Side chain by side chain: a minibinder for YgiN

The target is the quinol monooxygenase YgiN.

Target sequence: MPVAVIGQFRLPPERLTEARGAMERVVTATLGEAGCLAYSYAEDVLDPGLIRVSELWESRAHLAAHFAAPHMARWQEERAALGLTGRQVTAYELGAAEAL

Starting minibinder: SEETVERLKEEILEVIFEGGEIMAELDEDPDITEEEAEELDEIAKPFGEGAKLYYTLADEGVATEEKLRKVLEKLRELKRMIEELRRRVRARR

Predicted starting complex, target first:
């Protein structure tokens, strides 16, 4: 059953330029994982430093394996050094997809 | 101690990695039944929640020895369930 992840985290606004490389690396690596259908970080236009997270996975097993990927452990180290706070993500099991 | 905390973090990441590899193997196994795939998803949910909890504790700098031991114990229990599922699938070969 496909799974969507919706979430967010904060980085200090003054460090966003510095953080860009780390965010690009983890997103790029995650897009190469088995079962990853979509993975993105986006800056919120109304709230500097708020990063919106959206993901799609083929299954909960693929999402669980994602947490084990070496690039996720590296990202954790990098984001801790950058002062990331407020990480909050939620998984939702999805029904049938319908194009609108 | 700081040394103990770091050792527990390493152990947790190892369990997450090993469990994740087995789950990915099972999800792609041609011999897995629909019922076993559902069982895998039911184990994967709390396993992912445990991994998320670890990363939250590490991100917030509140990964105490007590909290890390609880996370590790739960993840090890779930990994044993994943290993048992793999054994059942493999026994049909």
């Amino acid at each position: 059953m496909p799974v969507a992840v919706i979430g967010q985290f904060r980085l200090p606004p003054e460090r966003l330029t510095e953080a860009r490389g780390a965010m690009e690396r983890v997103v790029t690596a995650t897009l190469g994982e088995a079962g990853c259908l979509a993975y993105s970080y986006a800056e919120d236009v109304l709230d500097p430093g708020l990063i919106r997270v959206s993901e799609l996975w083929e299954s909960r097993a693929h999402l669980a394996a994602h947490f084990a990927a070496p690039h996720m452990a590296r990202w954790q180290e990098e984001r801790a050094a950058l002062g990331l706070t407020g990480r909050q993500v939620t998984a939702y099991e999805l029904g049938a997809a319908e194009a609108l | 101690s700081e040394e103990t905390v770091e050792r527990l973090k390493e152990e947790i990441l190892e369990v997450i990695f090993e469990g994740g590899e087995i789950m990915a193997e099972l999800d792609e196994d041609p011999d897995i039944t629909e019922e076993e795939a559902e069982e895998l998803d039911e184990i994967a949910k709390p396993f992912g929640e445990g991994a998320k909890l670890y990363y939250t504790l590490a991100d917030e700098g509140v990964a105490t020895e007590e909290k890390l031991r609880k996370v590790l114990e739960k993840l090890r229990e779930l990994k044993r369930m994943i290993e048992e599922l793999r054994r059942r699938v493999r026994a049909r070969r």

All structures and binding outcomes here are computational estimates, and none has been measured.

The first variant carries K45R, in the binder's second helix, where Lys45 rests against the target's Arg60 despite their shared positive charge. K45R is predicted to be binding-neutral. Arginine adds a salt bridge to target Glu93 but remains beside Arg60, and binder Asp27 loses contact with target Ala61, so the changes may cancel. The parent sequence, meaning the best design so far, stays as it is.

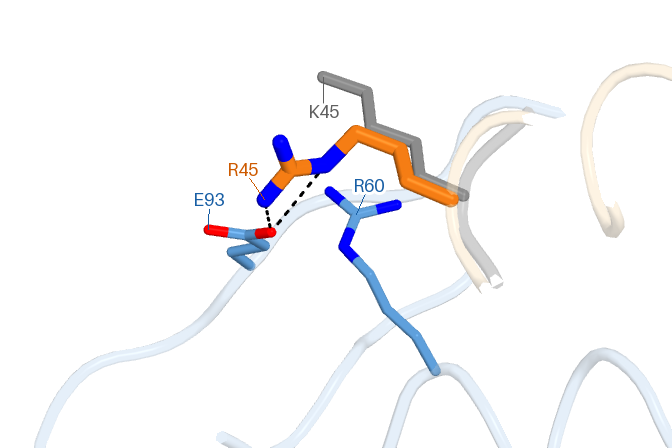
K45R beside target Arg60 and Glu93, with the old side chain in gray, the new one in orange and target residues in blue. Here and below, any dashes link polar atoms that lie close in one sampled model; a bond that most other predictions lack is treated as absent in the text.

Farther along the second helix, D59H replaces an aspartate that hydrogen-bonds to target Gln76 and forms a salt bridge with Arg79. With D59H, predicted binding comes out weaker than for the parent sequence. The variant cannot be placed reliably on the target. A mostly neutral histidine is probably a poor substitute for a carboxylate facing arginine.

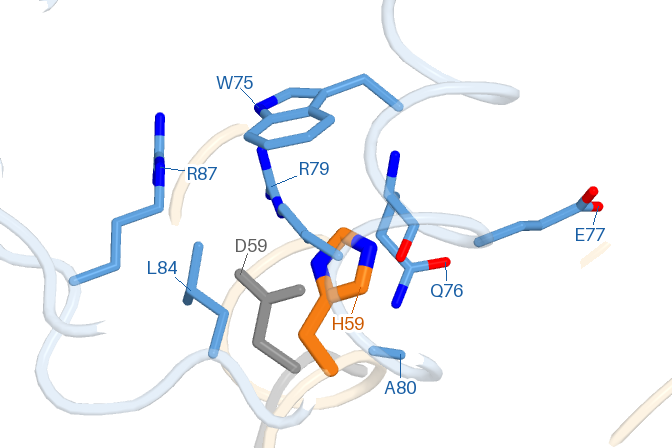
D59H laid onto the parent's pose, near target Gln76, Arg79 and their neighbors.

D59A trims the same binder aspartate, the partner of target Gln76 and Arg79, to a methyl group. With this mutation, the complex is expected to form less readily. Again no dependable binding geometry emerges. Since a small replacement also suffers, the missing polar contacts are a likelier cause than histidine's bulk.

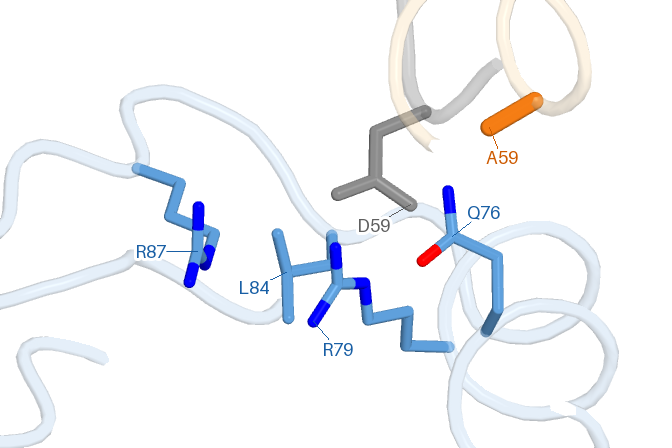
D59A with target Gln76, Arg79, Leu84 and Arg87.

G48K puts a long, charged side chain in the middle of the second helix, where Gly48 only grazes target Ala64 and Phe67. The prediction marks G48K as affinity-reducing. The binder's placement becomes uncertain, possibly because the helix passes too close to the target here to leave room for lysine.

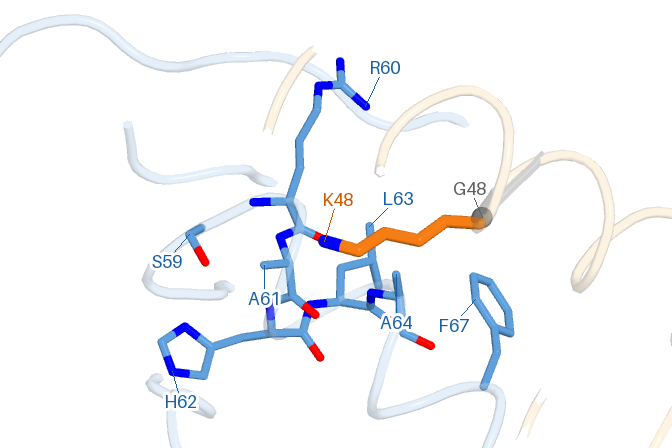
G48K laid onto the parent's pose, among target residues including Arg60, Ala64 and Phe67.

One turn along, K52Q changes a lysine that lies against target Val89 and hydrogen-bonds to its backbone. For K52Q, computed binding to the target is much higher. Glutamine gives up Val89 and settles against target Phe67. That packing may help, as may removing a positive charge near target Arg87. This variant becomes the parent sequence.

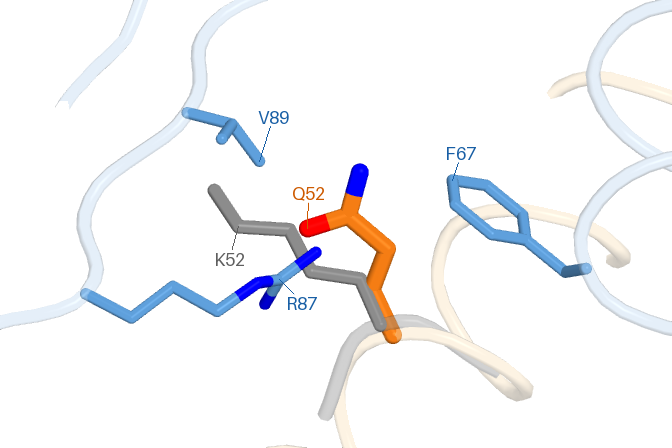
K52Q with target Phe67, Arg87 and Val89.

Earlier in the second helix, D41H replaces an aspartate that touches target Arg60. D41H is a predicted loss for binding. Histidine keeps that contact and adds a hydrogen bond to target Glu93, while binder Ile16 gains target Phe67 and binder Asp27 loses target His62. A negative charge beside Arg60 may be worth more than the new hydrogen bond.

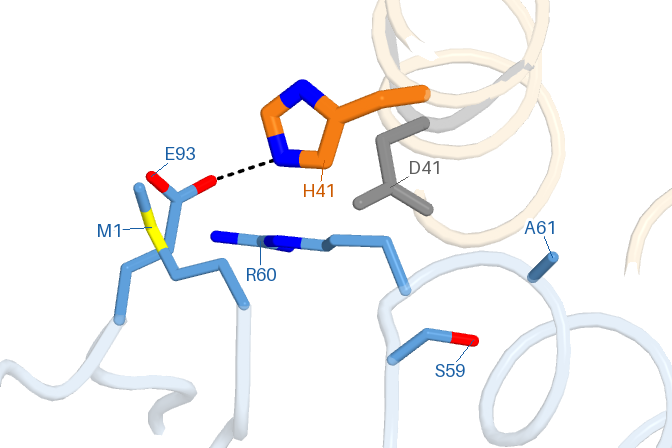
D41H with target Arg60, Glu93 and nearby residues.

D59A is tried again, now alongside Gln52, removing the carboxylate that engages target Gln76 and Arg79. Modelled binding comes out far weaker than for the parent sequence, and the complex has no trustworthy arrangement. The improvement at binder position 52 apparently does not make these polar contacts dispensable.

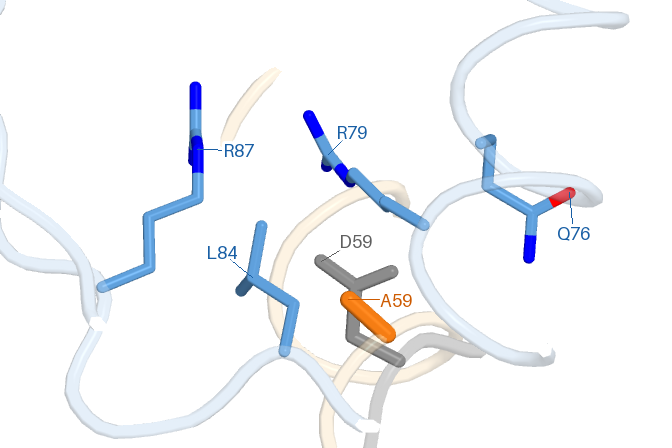
D59A in the Gln52 background, with target Gln76, Arg79, Leu84 and Arg87.

Y55M swaps a ring for a flexible chain in the second helix. Binder Tyr55 lies against target Phe67, Ala73 and Gln76, and hydrogen-bonds to the Phe67 backbone. If the binder takes on Y55M, the complex is predicted to form far less readily. No convincing docked structure results, which suggests that methionine cannot replace the broad, rigid surface of tyrosine.

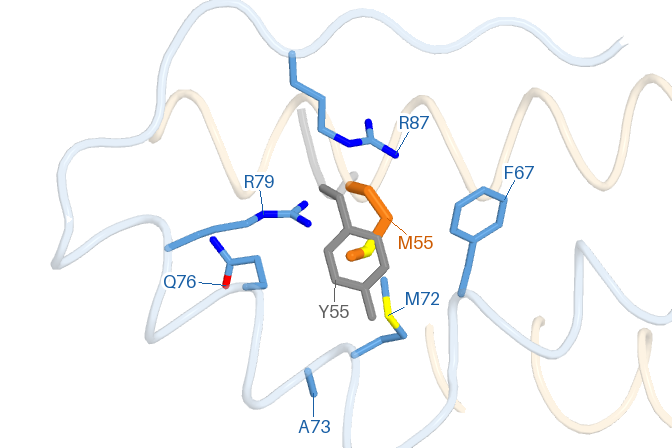
Y55M among target residues including Phe67, Ala73 and Gln76.

In the binder's first helix, D27A shortens an aspartate that leans on target His62. D27A is computed to be strongly affinity-enhancing. Alanine still touches His62. Binder Phe17 gains target Ala73, and binder Glu28 reaches target Ala34 while nearing the like-charged Glu58, although binder Ala51 loses target Phe67. Alanine favors helices and avoids the cost of stripping water from a carboxylate, which may let the binder seat better. D27A joins K52Q in the parent sequence.

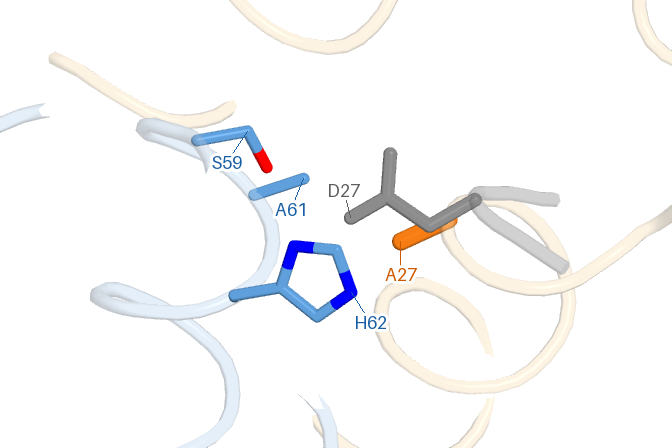
D27A with target Ser59, Ala61 and His62.

L40P alters a leucine early in the second helix that sits against target Ala61. For L40P, predicted binding is lower. Proline makes no lasting contact with the target, and binder Met23 loses target Ala64. The cost probably combines lost hydrophobic packing with proline's tendency to distort a helix.

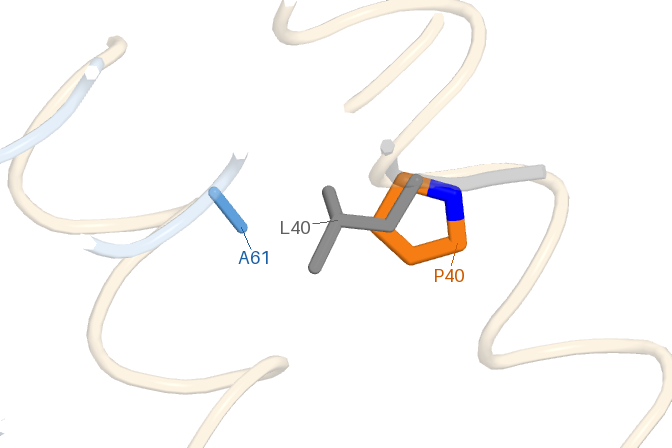
L40P beside target Ala61.

A44S adds a hydroxyl to a second-helix alanine nestled against target Arg60 and Ala61. In the prediction, A44S is about neutral for binding. Serine retains only the Ala61 contact and seems small enough to fit without offering anything extra. The parent sequence keeps alanine.

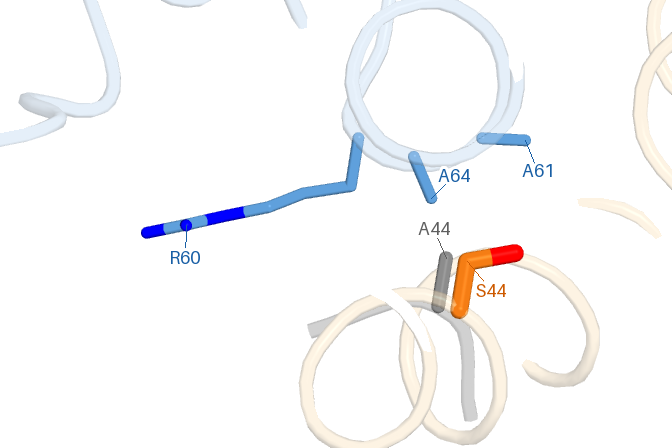
A44S with target Arg60, Ala61 and Ala64.

L40F puts an aromatic ring where binder Leu40 meets target Ala61. With L40F, computed binding comes out much weaker than for the parent sequence. The ring still touches Ala61, but binder Ala27 parts from target His62, binder Asp41 from target Arg60, and binder Glu28 moves away from target Glu58. Changes on both helices suggest that the larger side chain props the surfaces apart.

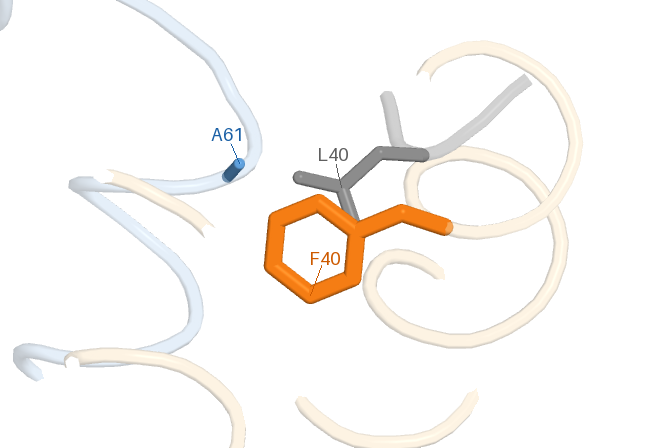
L40F beside target Ala61.

E28A removes a first-helix glutamate that touches target Ala34 and hydrogen-bonds to His62, while lying near the target's negatively charged Glu58. With this mutation, the complex is expected to form less readily. Alanine has no consistent target contact, though binder Ala51 regains target Phe67. The glutamate's hydrogen bond and packing appear to outweigh any repulsion.

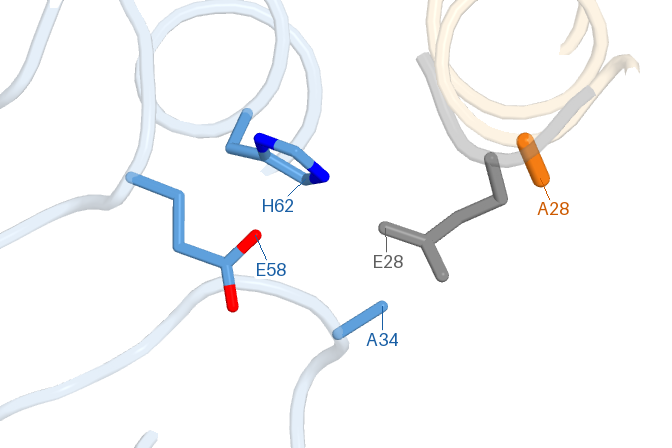
E28A with target Ala34, Glu58 and His62.

Q52R revisits binder position 52, whose glutamine now rests on target Phe67 and hydrogen-bonds to Arg87. The prediction classes Q52R as strongly affinity-reducing. Arginine only brushes target Phe67 and Val89. Both lysine and arginine fare much worse than glutamine here, consistent with a long, positive side chain being unwelcome near Arg87.

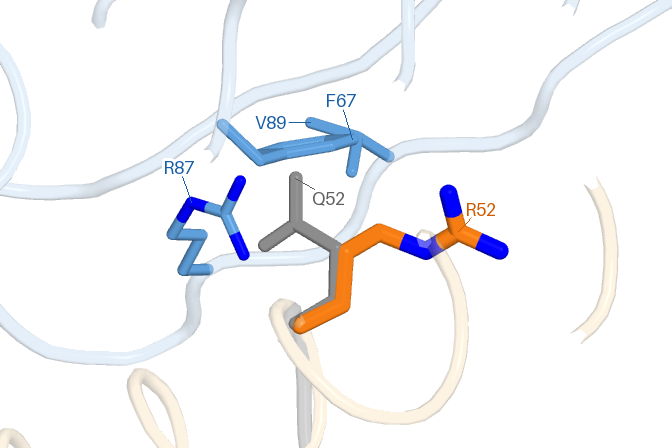
Q52R with target Phe67, Arg87 and Val89.

A24I enlarges a first-helix alanine that scarcely reaches target Ala65. For A24I, modelled binding holds roughly steady. Isoleucine contacts target Ala34, His62 and Ala65, but binder Ala27 loses His62 and binder Glu28 loses Ala34. The new side chain seems mostly to take over its neighbors' contacts, and it is not carried forward.

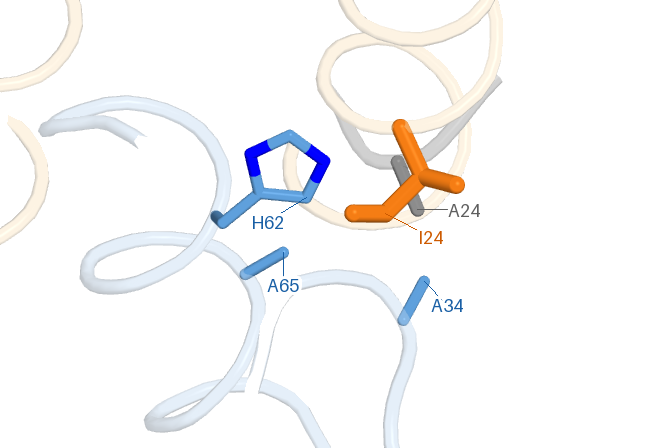
A24I with target Ala34, His62 and Ala65.

Y55F removes the hydroxyl from binder Tyr55, which in this parent hydrogen-bonds to the backbone of target Phe67 and lies against Ala73 and Gln76. Y55F is predicted to be binding-neutral. Phenylalanine loses the hydrogen bond and preserves the packing. Taken with Y55M, this points to the aromatic ring as the important feature. Tyrosine stays in the parent sequence.

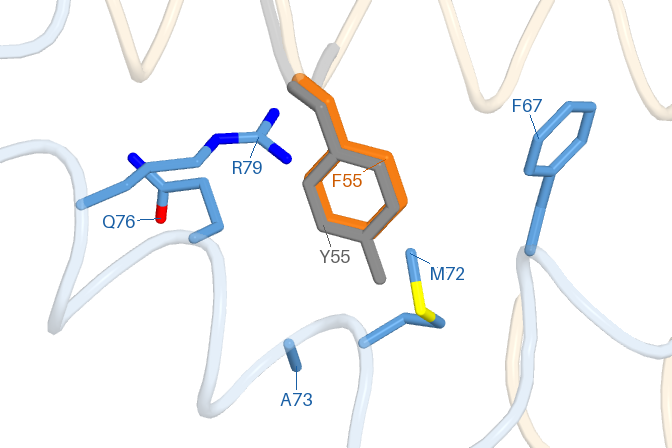
Y55F among target residues including Phe67, Ala73 and Gln76.

M23I changes a first-helix methionine that spans target Ala61 and Ala64. With M23I, predicted binding comes out stronger than for the parent sequence. Isoleucine touches only Ala61, and binder Ala44 loses target Arg60, so the contacts do not explain the gain. One possibility is that a less flexible side chain gives up less freedom on binding. M23I is carried forward.

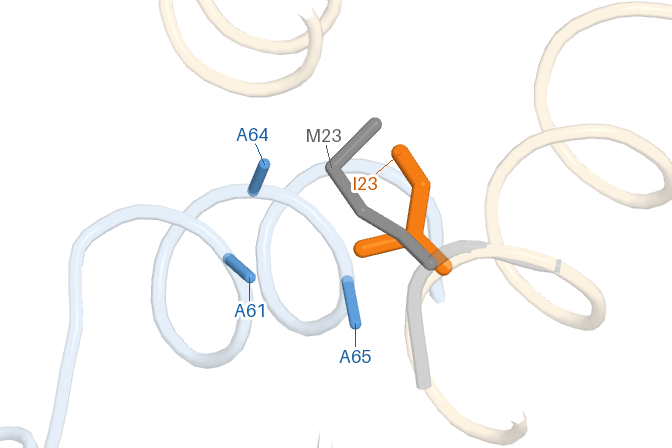
M23I with target Ala61, Ala64 and Ala65.

A24R introduces a long, positive side chain where binder Ala24 skims target Ala65. If the binder takes on A24R, the complex is expected to form about as readily as before. Arginine also makes only glancing contact with Ala65 and may extend into solvent. The parent sequence is unchanged.

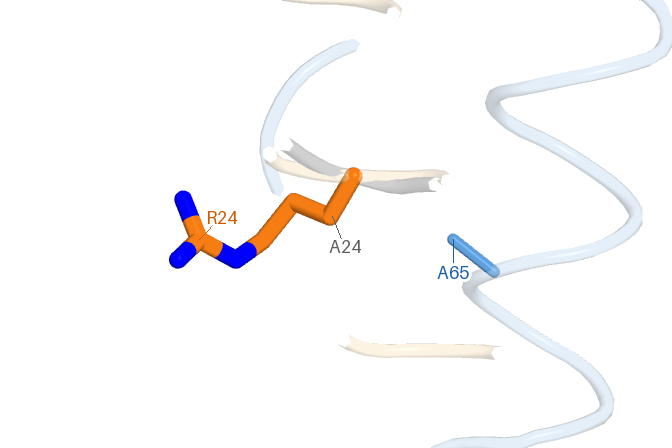
A24R beside target Ala65.

A44W places a bulky indole ring where binder Ala44 meets target Ala61. A44W is computed to be strongly affinity-reducing. Tryptophan only grazes target Arg60 and Ala91, and the binder shifts. Its Ile16 loses target Ala68, and its Phe17 slides from target Ala69 and Pro70 onto Ala68. Binder Ala24 gains target Ala61 and binder Asp41 forms a salt bridge with Arg60, but these do not compensate. A site that accepts alanine or serine probably has no room for tryptophan.

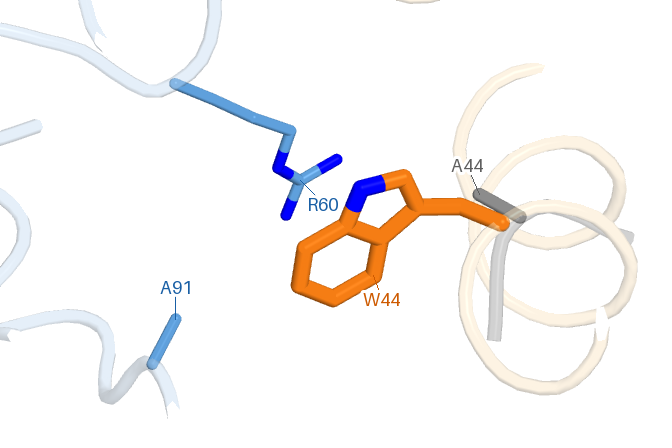
A44W with the parent binder laid onto the new pose, near target Arg60 and Ala91.

The best design overall is M23I+D27A+K52Q, which is predicted to bind far better than the starting minibinder and has a confidently modelled interface.

Final sequence: SEETVERLKEEILEVIFEGGEIIAELAEDPDITEEEAEELDEIAKPFGEGAQLYYTLADEGVATEEKLRKVLEKLRELKRMIEELRRRVRARR

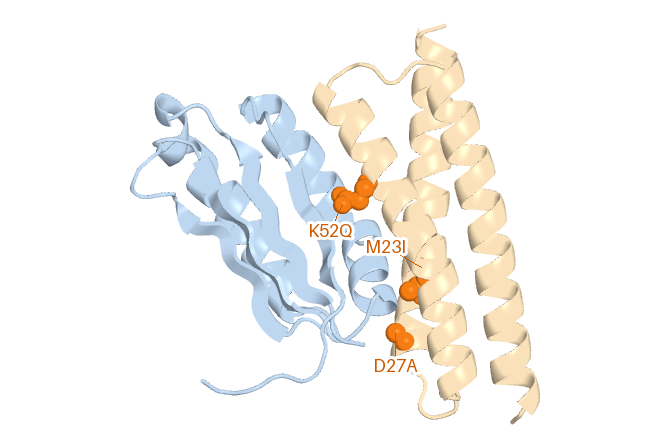
The final complex, with the target in pale blue, the binder in pale orange and the M23I, D27A and K52Q side chains as orange spheres.

The predictions favor a binder that lays two helices closely over YgiN's alanine-rich surface from Arg60 to Arg79. On the binder's second helix, position 55 needs an aromatic ring, tyrosine or phenylalanine, against target Ala73 and Gln76, and position 59 wants aspartate to engage target Gln76 and Arg79. Position 52 does best with neutral glutamine beside target Phe67. Near target Arg60 and Ala61, the favored binder residues are leucine at 40, aspartate at 41 and a small side chain at 44.

On the first helix, the predictions favor isoleucine at 23 against target Ala61, alanine at 27 against target His62, and glutamate at 28 to hydrogen-bond with that histidine. Binder Ile16 and Phe17 cover target Ala68 to Pro70 and Ala73, though neither was varied. Binder positions 24 and 45 tolerate the replacements tried without benefiting from them.

The binder changes to avoid, by these predictions, are a positive charge at 52, aspartate at 27, proline or phenylalanine at 40, tryptophan at 44, lysine in place of Gly48, and loss of the ring at 55 or the acids at 28, 41 and 59. Against this surface, a close fit appears to matter more than added bulk or extra contacts.